# Nanobody substitutions against a DUF4442 domain-containing protein

Target, a bacterial DUF4442 domain-containing protein: MGADVAGGYMAMHKANQRGKSVSLAFKSVRGEFHKRPEAAVHFHCVEGEKIDRMLDETARTGERVNQEVHIIATCPTLHGDEPMAEFWLTLSLKIVK

Starting nanobody (each chain numbered sequentially): QVQLVETGGGLVQAGGSLRLSCAASGSISRIIPIGWFRQAPGKEREFVATIFWSSGSTYYADSVKGRFTISRDNGKNMVYLQMHSLKPEDTAIYYCAALARDPDEPYYYYSYWGQGTQVTVSS

Predicted starting complex, target first:
Amino acid sequence: MGADVAGGYMAMHKANQRGKSVSLAFKSVRGEFHKRPEAAVHFHCVEGEKIDRMLDETARTGERVNQEVHIIATCPTLHGDEPMAEFWLTLSLKIVK
Amino acid sequence: QVQLVETGGGLVQAGGSLRLSCAASGSISRIIPIGWFRQAPGKEREFVATIFWSSGSTYYADSVKGRFTISRDNGKNMVYLQMHSLKPEDTAIYYCAALARDPDEPYYYYSYWGQGTQVTVSS
Repeated sequence: MGADVAGGYMAMHKANQRGKSVSLAFKSVRGEFHKRPEAAVHFHCVEGEKIDRMLDETARTGERVNQEVHIIATCPTLHGDEPMAEFWLTLSLKIVK
Repeated sequence: QVQLVETGGGLVQAGGSLRLSCAASGSISRIIPIGWFRQAPGKEREFVATIFWSSGSTYYADSVKGRFTISRDNGKNMVYLQMHSLKPEDTAIYYCAALARDPDEPYYYYSYWGQGTQVTVSS
């Protein structure tokens, strides 16, 4: 529950590291669930710095940026790096203030 | 610490093939995904493909799906990018990158990068 917002959480955290706030919307989401994680879940953006580039672009242009991001959830204490779930989120971000 | 060294870049004609290799050394037991990124002149670095070190799960950028294959040899600590049907648009410096578990980070990022290997696809 709530795992589909992991990309938004990453974007908010990355914006806070830059001393900025972000206007966030989810335009679409799909997910594939492989296994139920029964311990702490870790999220990875497999495209690496894509969210950082989105934030840099909106900060530079002042315009809203929309991109699909691919996020993998793992349960490292029980399952190592095996994917528990995958999400394809279309994030909509705009740096404010 | 993880060190990554790319080899296998070069000049190839459009439609050709090339295999890149990435040798990993150091604290490799902490690697979660390892993969390939590329940067063309005047463009931002973009994702190409990644493989999860232990599970072998693979992920690709849409622009390379069906043409590129990432694979690993955990016995030799190697990751490969097999590239087929190369296009001039694939011309870039290709970087191997690894995300390793770091107990001091609140979440995981690709923290280790190689120096890159040039791939040039002529038309």

All structures and outcomes below were predicted by computation, and none was measured experimentally.

(1) The first candidate changed nanobody Trp53 to His and Ser55 to Gly, and ranked far lower than the parent sequence (the best so far, here the starting nanobody). No reliable binding pose was found. Both CDR2 residues had made backbone hydrogen bonds to target Asp81, and Ser55 had added a side-chain bond and packing against target Asp81 and Glu82. Glycine lacks that hydroxyl and may also have loosened the loop.

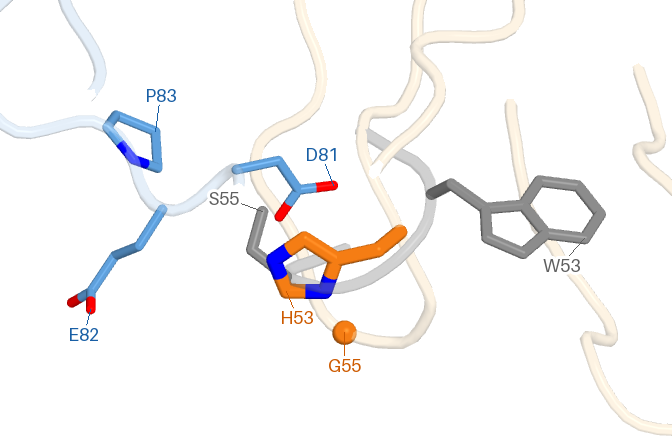
Trp53 to His and Ser55 to Gly on the parent pose near target Asp81 and Glu82, with old side chains gray, new ones orange and target residues blue. Here and below, any dashes link polar atoms that lie close in one sampled model; the text goes by what most predictions agree on, which may be fewer bonds.

(2) With Glu105 to Asp and Tyr107 to Phe, predicted affinity increased. Neither original CDR3 residue had held a steady contact. Asp105 only grazed target Tyr9, but Phe107 packed against the target's helical Ala6, Tyr9 and Met10 and strand residue Phe43. This largely nonpolar patch plausibly suited a ring with no hydroxyl to bury, although the substitutions were not tested separately. Both were carried forward.

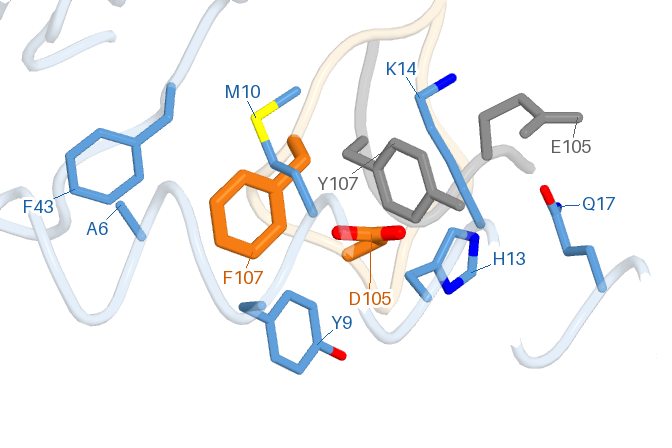
Glu105 to Asp and Tyr107 to Phe, with target Ala6, Tyr9, Met10 and Phe43.

(3) Pro33 to Tyr combined with Tyr108 to Met ranked far lower and gave no dependable pose. Pro33, in CDR1, had rested against target His44, while Tyr108 had packed on target His42 and His44 and paired its backbone with target Phe43. Losing either the rigid proline or the aromatic ring could have unsettled binding along this strand.

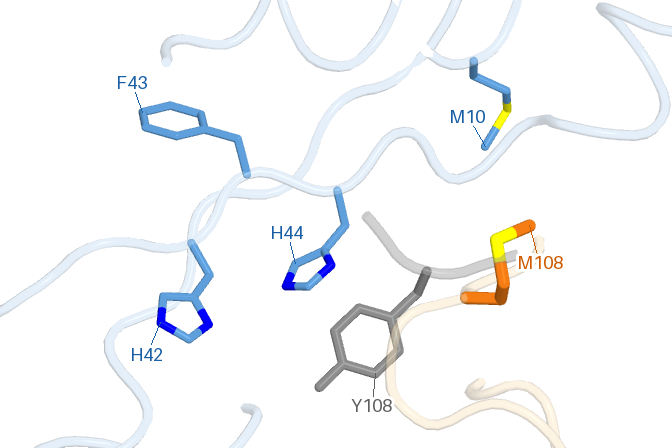
Tyr108 to Met, with target His42, Phe43 and His44.

(4) Substituting Ser55 to Lys and Pro106 to His sharply decreased predicted affinity, leaving the pose uncertain. Pro106 had packed on target His42 and formed a backbone hydrogen bond with target Phe43. Lysine might have been expected to suit target Asp81, but a long side chain may not reproduce serine's short-range hydrogen bond.

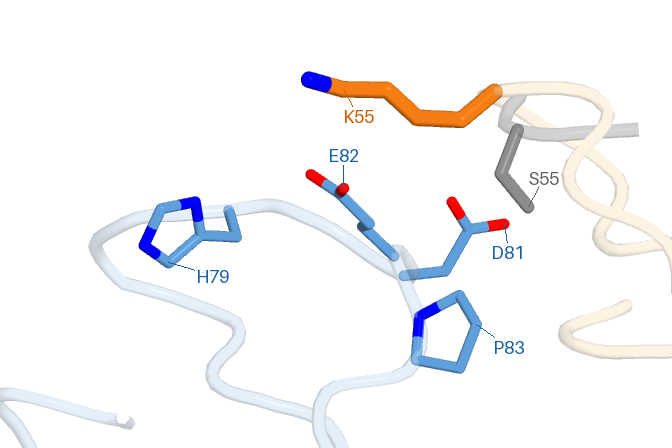
Ser55 to Lys, with target Asp81, Glu82 and Pro83.

(5) A candidate carrying Ser54 to Arg, Tyr59 to His and Tyr110 to Arg ranked lower and adopted a different pose. Position 54 lost its backbone bond to target Asp81. Tyr59 had packed on target Val46, His70, Ile72 and Glu86, whereas His59 bonded to the backbone of target Met1. Arg110 lay against target Ser23 and Val96, replacing tyrosine's contacts with target Val46 and Gly48. Because the pose shifted, no single substitution could be blamed.

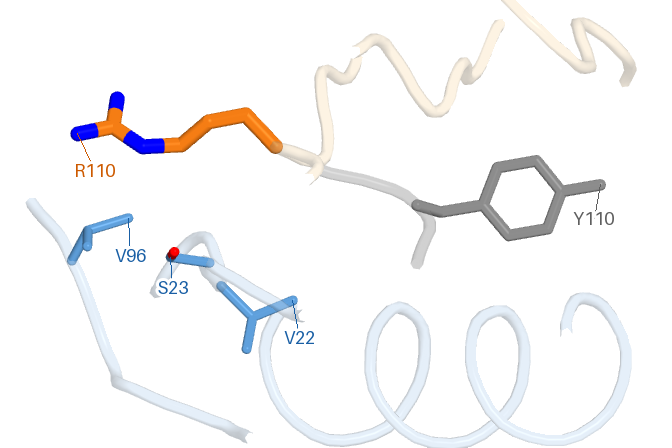
Tyr110 to Arg, with the parent laid onto the candidate's pose, near target Ser23 and Val96.

(6) Predicted affinity increased with Ser54 to Lys, Leu99 to Asn and Pro106 to Ile. Lys54 kept the backbone bond to target Asp81. Ile106 retained proline's contacts and also reached target Met1, while nanobody Asp105 gained a backbone bond to target His42. Leu99 had only brushed target His44, and Asn99 made no steady contact. Despite some lost packing on target Val46 and Glu49, this became the parent sequence.

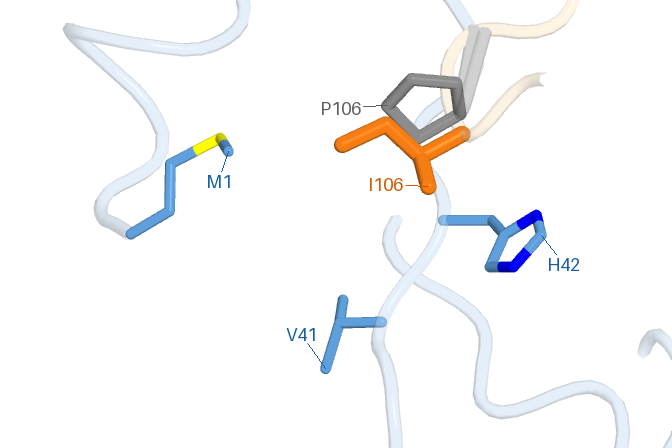
Pro106 to Ile, with target Met1, Val41 and His42.

(7) Reverting Lys54 to Ser and Ile106 to Pro left the rank essentially unchanged. The backbone bonds to target Asp81 and Phe43 persisted, although packing on target Met1 disappeared. Only Asn99 distinguished this sequence from candidate 2, which suggested that it supported the preceding gain in a way its contacts did not explain. The parent sequence was retained.

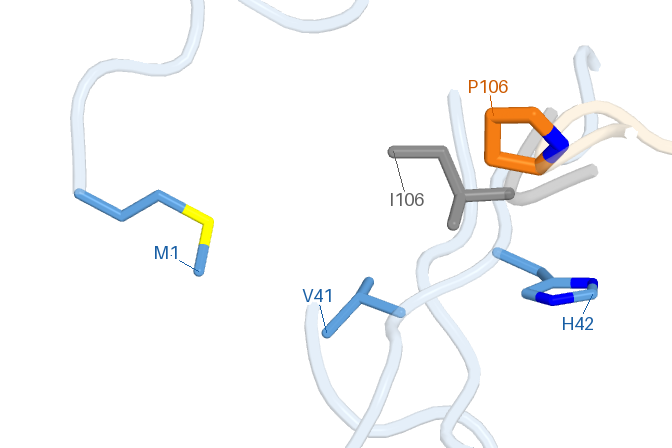
Ile106 to Pro, with target Met1, Val41 and His42.

(8) Tyr108 to Ser together with Tyr110 to Thr produced a large decrease in predicted affinity, and no credible pose. Tyr108 had packed and hydrogen-bonded along target His42 to His44, and Tyr110 had bonded to target His44 and packed on it and Gly48. The smaller residues kept hydroxyl groups but probably could not cover the strand as the rings had.

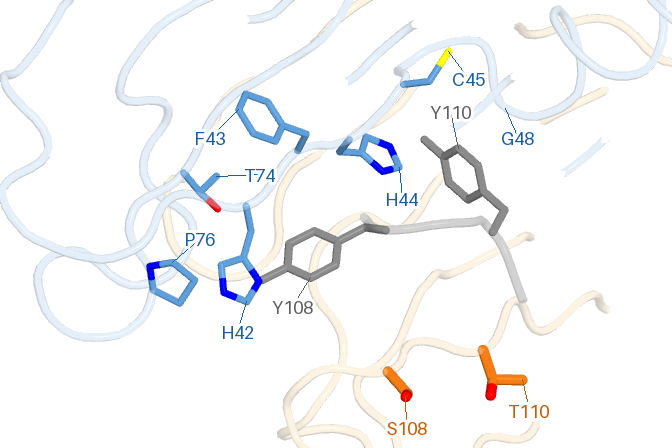
Tyr108 to Ser and Tyr110 to Thr on the parent pose, with target His42, His44 and Gly48.

(9) Reverting Asn99 to Leu and Ile106 to Pro gave a candidate that ranked far lower, without a reliable pose. Ile106 had contacted target Met1, His42 and Phe43, yet proline had been tolerated there in candidate 7. The result again pointed to the noncontacting Asn99. However, this sequence differed from candidate 2 only by Lys54, so positions 54 and 99 may have been interdependent.

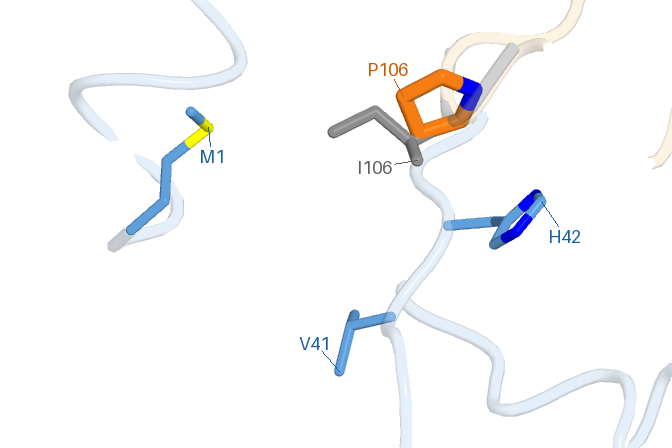
Ile106 to Pro, shown beside target Met1, Val41 and His42.

(10) For Pro33 to Arg with Ile106 to Pro, predicted affinity decreased steeply and the pose was unresolved. Arginine put a long, charged side chain where a compact ring had met target His44. It was a likely contributor, although Pro106 had not been tolerated in every background.

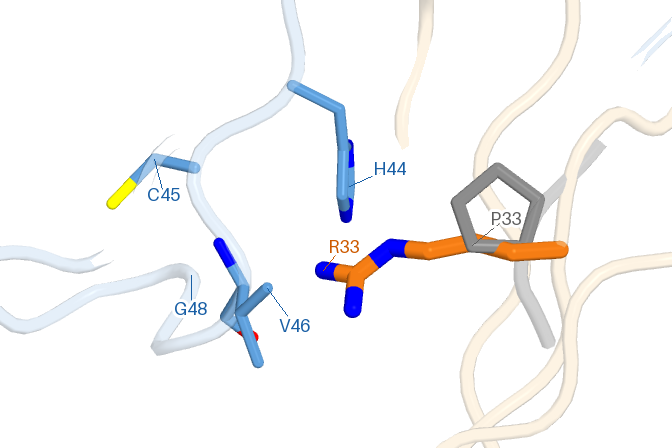
Pro33 to Arg on the parent pose, with target His44 and Val46.

(11) Trp53 to His and Tyr109 to Gln together ranked level with the parent sequence, which was kept. His53 preserved the bond to target Asp81, as expected of a backbone contact, making Gly55 the likelier cause of the loss in candidate 1. Gln109 exchanged tyrosine's packing on target Met10, His13 and Lys14 for a hydrogen bond to that lysine, suggesting that this part of the helix also accepted a polar partner.

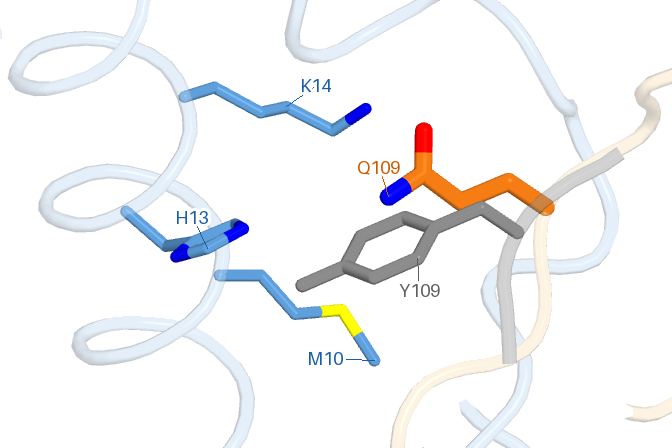
Tyr109 to Gln, with target Met10, His13 and Lys14.

(12) The pairing of Pro33 to Trp and Tyr108 to His ranked far lower, and no convincing pose emerged. Both original residues had packed on target His44. Tryptophan may have crowded that site or reshaped CDR1, whereas histidine offered a smaller ring along target His42 to His44. This candidate alone could not separate their effects.

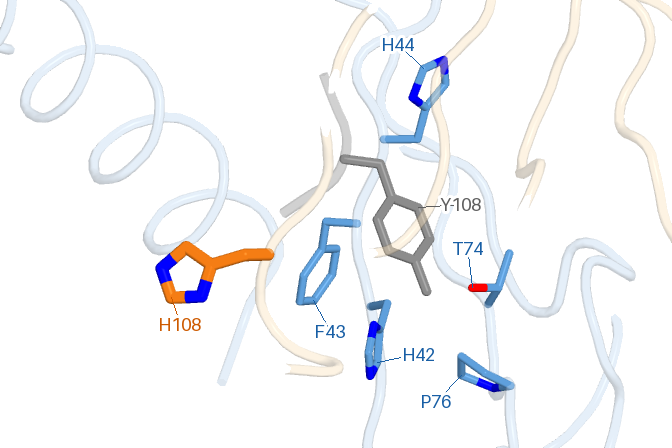
Tyr108 to His on the parent pose, with target His42, Phe43 and His44.

(13) Changing Phe52 to Met and Ile106 to Val decreased predicted affinity. Phe52 had spanned target His44, Ile72 and Asp81, but Met52 touched only the aspartate, suggesting that a broad ring filled this site better than a flexible chain. Val106 kept the backbone bond to target Phe43 and packed on that residue instead of target Met1 and His42.

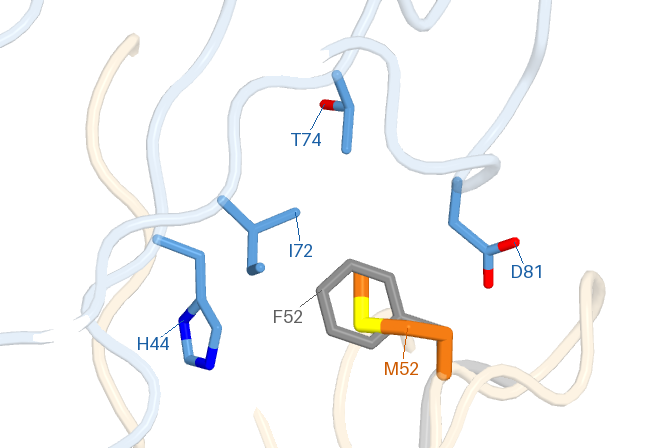
Phe52 to Met, with target His44, Ile72 and Asp81.

(14) With Phe52 to His, Tyr59 to Trp and Tyr109 to Phe, the candidate ranked far lower and lacked a trustworthy pose. Phe52 and Tyr59 had both packed on target Ile72, with Tyr59 also covering target Val46 and His70. A more polar ring at 52 or a bulkier one at 59 may have disrupted this fit. Position 109, facing the target helix, had already tolerated a greater change.

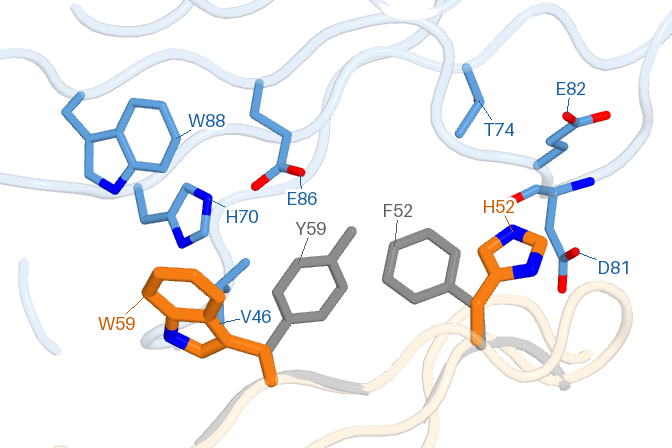
Phe52 to His and Tyr59 to Trp on the parent pose, with target Val46, His70 and Asp81.

(15) Pro33 to Ser plus Ile106 to Trp greatly decreased predicted affinity, with no well-defined pose. Tryptophan may have been too large for isoleucine's place beside target Met1 and His42. Alternatively, serine may have removed a constraint on CDR1 where it met target His44.

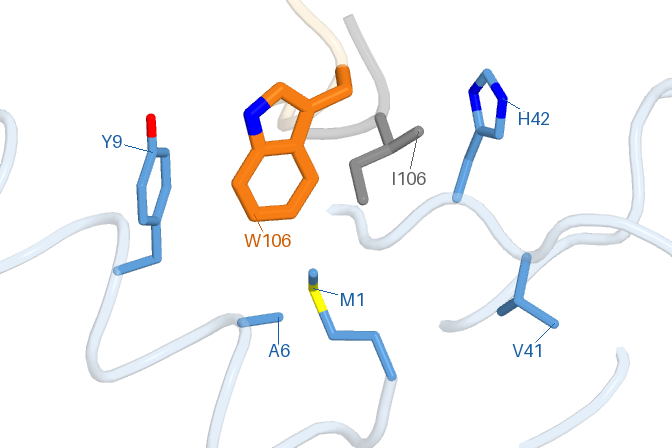
Ile106 to Trp, with target Met1, Val41 and His42.

(16) The candidate with Ser57 to Val and Tyr108 to His ranked higher. Val57 still packed on target Pro83, now offering a nonpolar surface, and nearby nanobody Tyr59 gained packing and a hydrogen bond with target Glu86. His108 kept tyrosine's packing on target His42 and His44, its bond to target His42 and its backbone pairing with target Phe43, losing the backbone bond to target His44. Individual contributions remained unresolved, but the tolerance of His108 implicated Trp33 in candidate 12. Both substitutions entered the parent sequence.

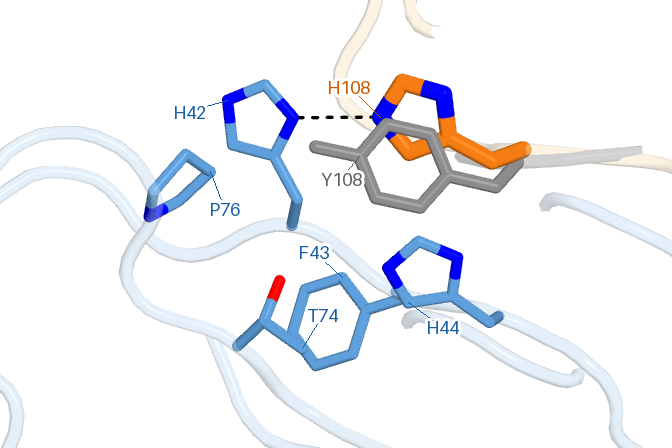
Tyr108 to His, with target His42, Phe43 and His44.

(17) After Pro33 to Glu and Asp102 to Glu, predicted affinity decreased markedly and no reliable pose remained. Pro33 had only skimmed target His44 in this parent, and Asp102 had no steady contact, so lost contacts explained little. Every candidate replacing Pro33 had ranked far lower, consistent with a role in loop shape, although each carried a second substitution.

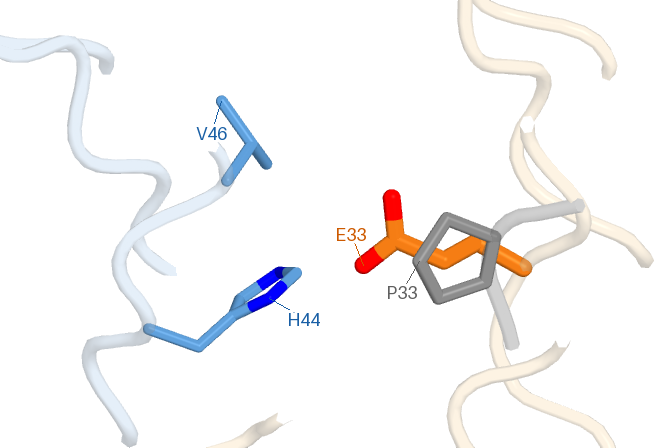
Pro33 to Glu, with target His44 and Val46.

Candidate 16 was the best overall. It ranked far higher than the starting nanobody, with moderate confidence in its predicted interface, and carried Lys54, Val57, Asn99, Asp105, Ile106, Phe107 and His108.

Final sequence: QVQLVETGGGLVQAGGSLRLSCAASGSISRIIPIGWFRQAPGKEREFVATIFWKSGVTYYADSVKGRFTISRDNGKNMVYLQMHSLKPEDTAIYYCAANARDPDDIFHYYSYWGQGTQVTVSS

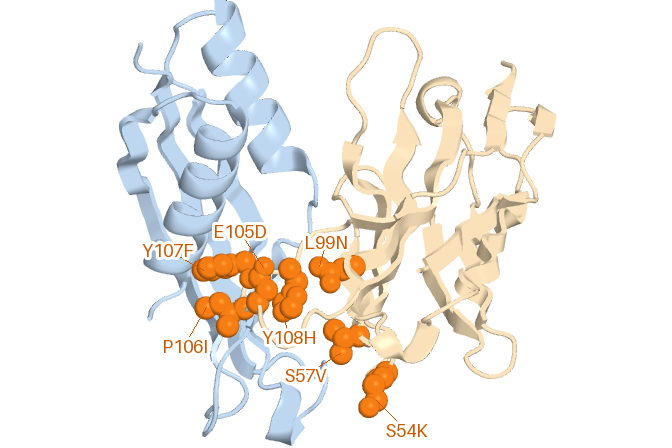
The final complex, with the target pale blue, the nanobody pale orange and side chains that differ from the start as orange spheres.

The predictions favored a CDR3 that paired its backbone with target Phe43, with nonpolar Phe107 against target Ala6, Tyr9 and Met10, and histidine or tyrosine at 108 over target His42 and His44. In CDR2, they favored Phe52 and Tyr59 around target Ile72, a small hydroxyl at 55 for target Asp81, and valine or serine at 57 against target Pro83. The unchanged framework supplied Phe37 and Phe47 along target Val46 to Gly48, and a salt bridge from Arg45 to target Glu49.

Nanobody positions 53 and 109 appeared more permissive, while Pro33 and Asn99 seemed worth keeping despite little direct contact. On evidence from combined substitutions, the predictions disfavored replacing Pro33, Phe52, Ser55 or Tyr59, removing the rings at 108 and 110, and placing large rings at 106.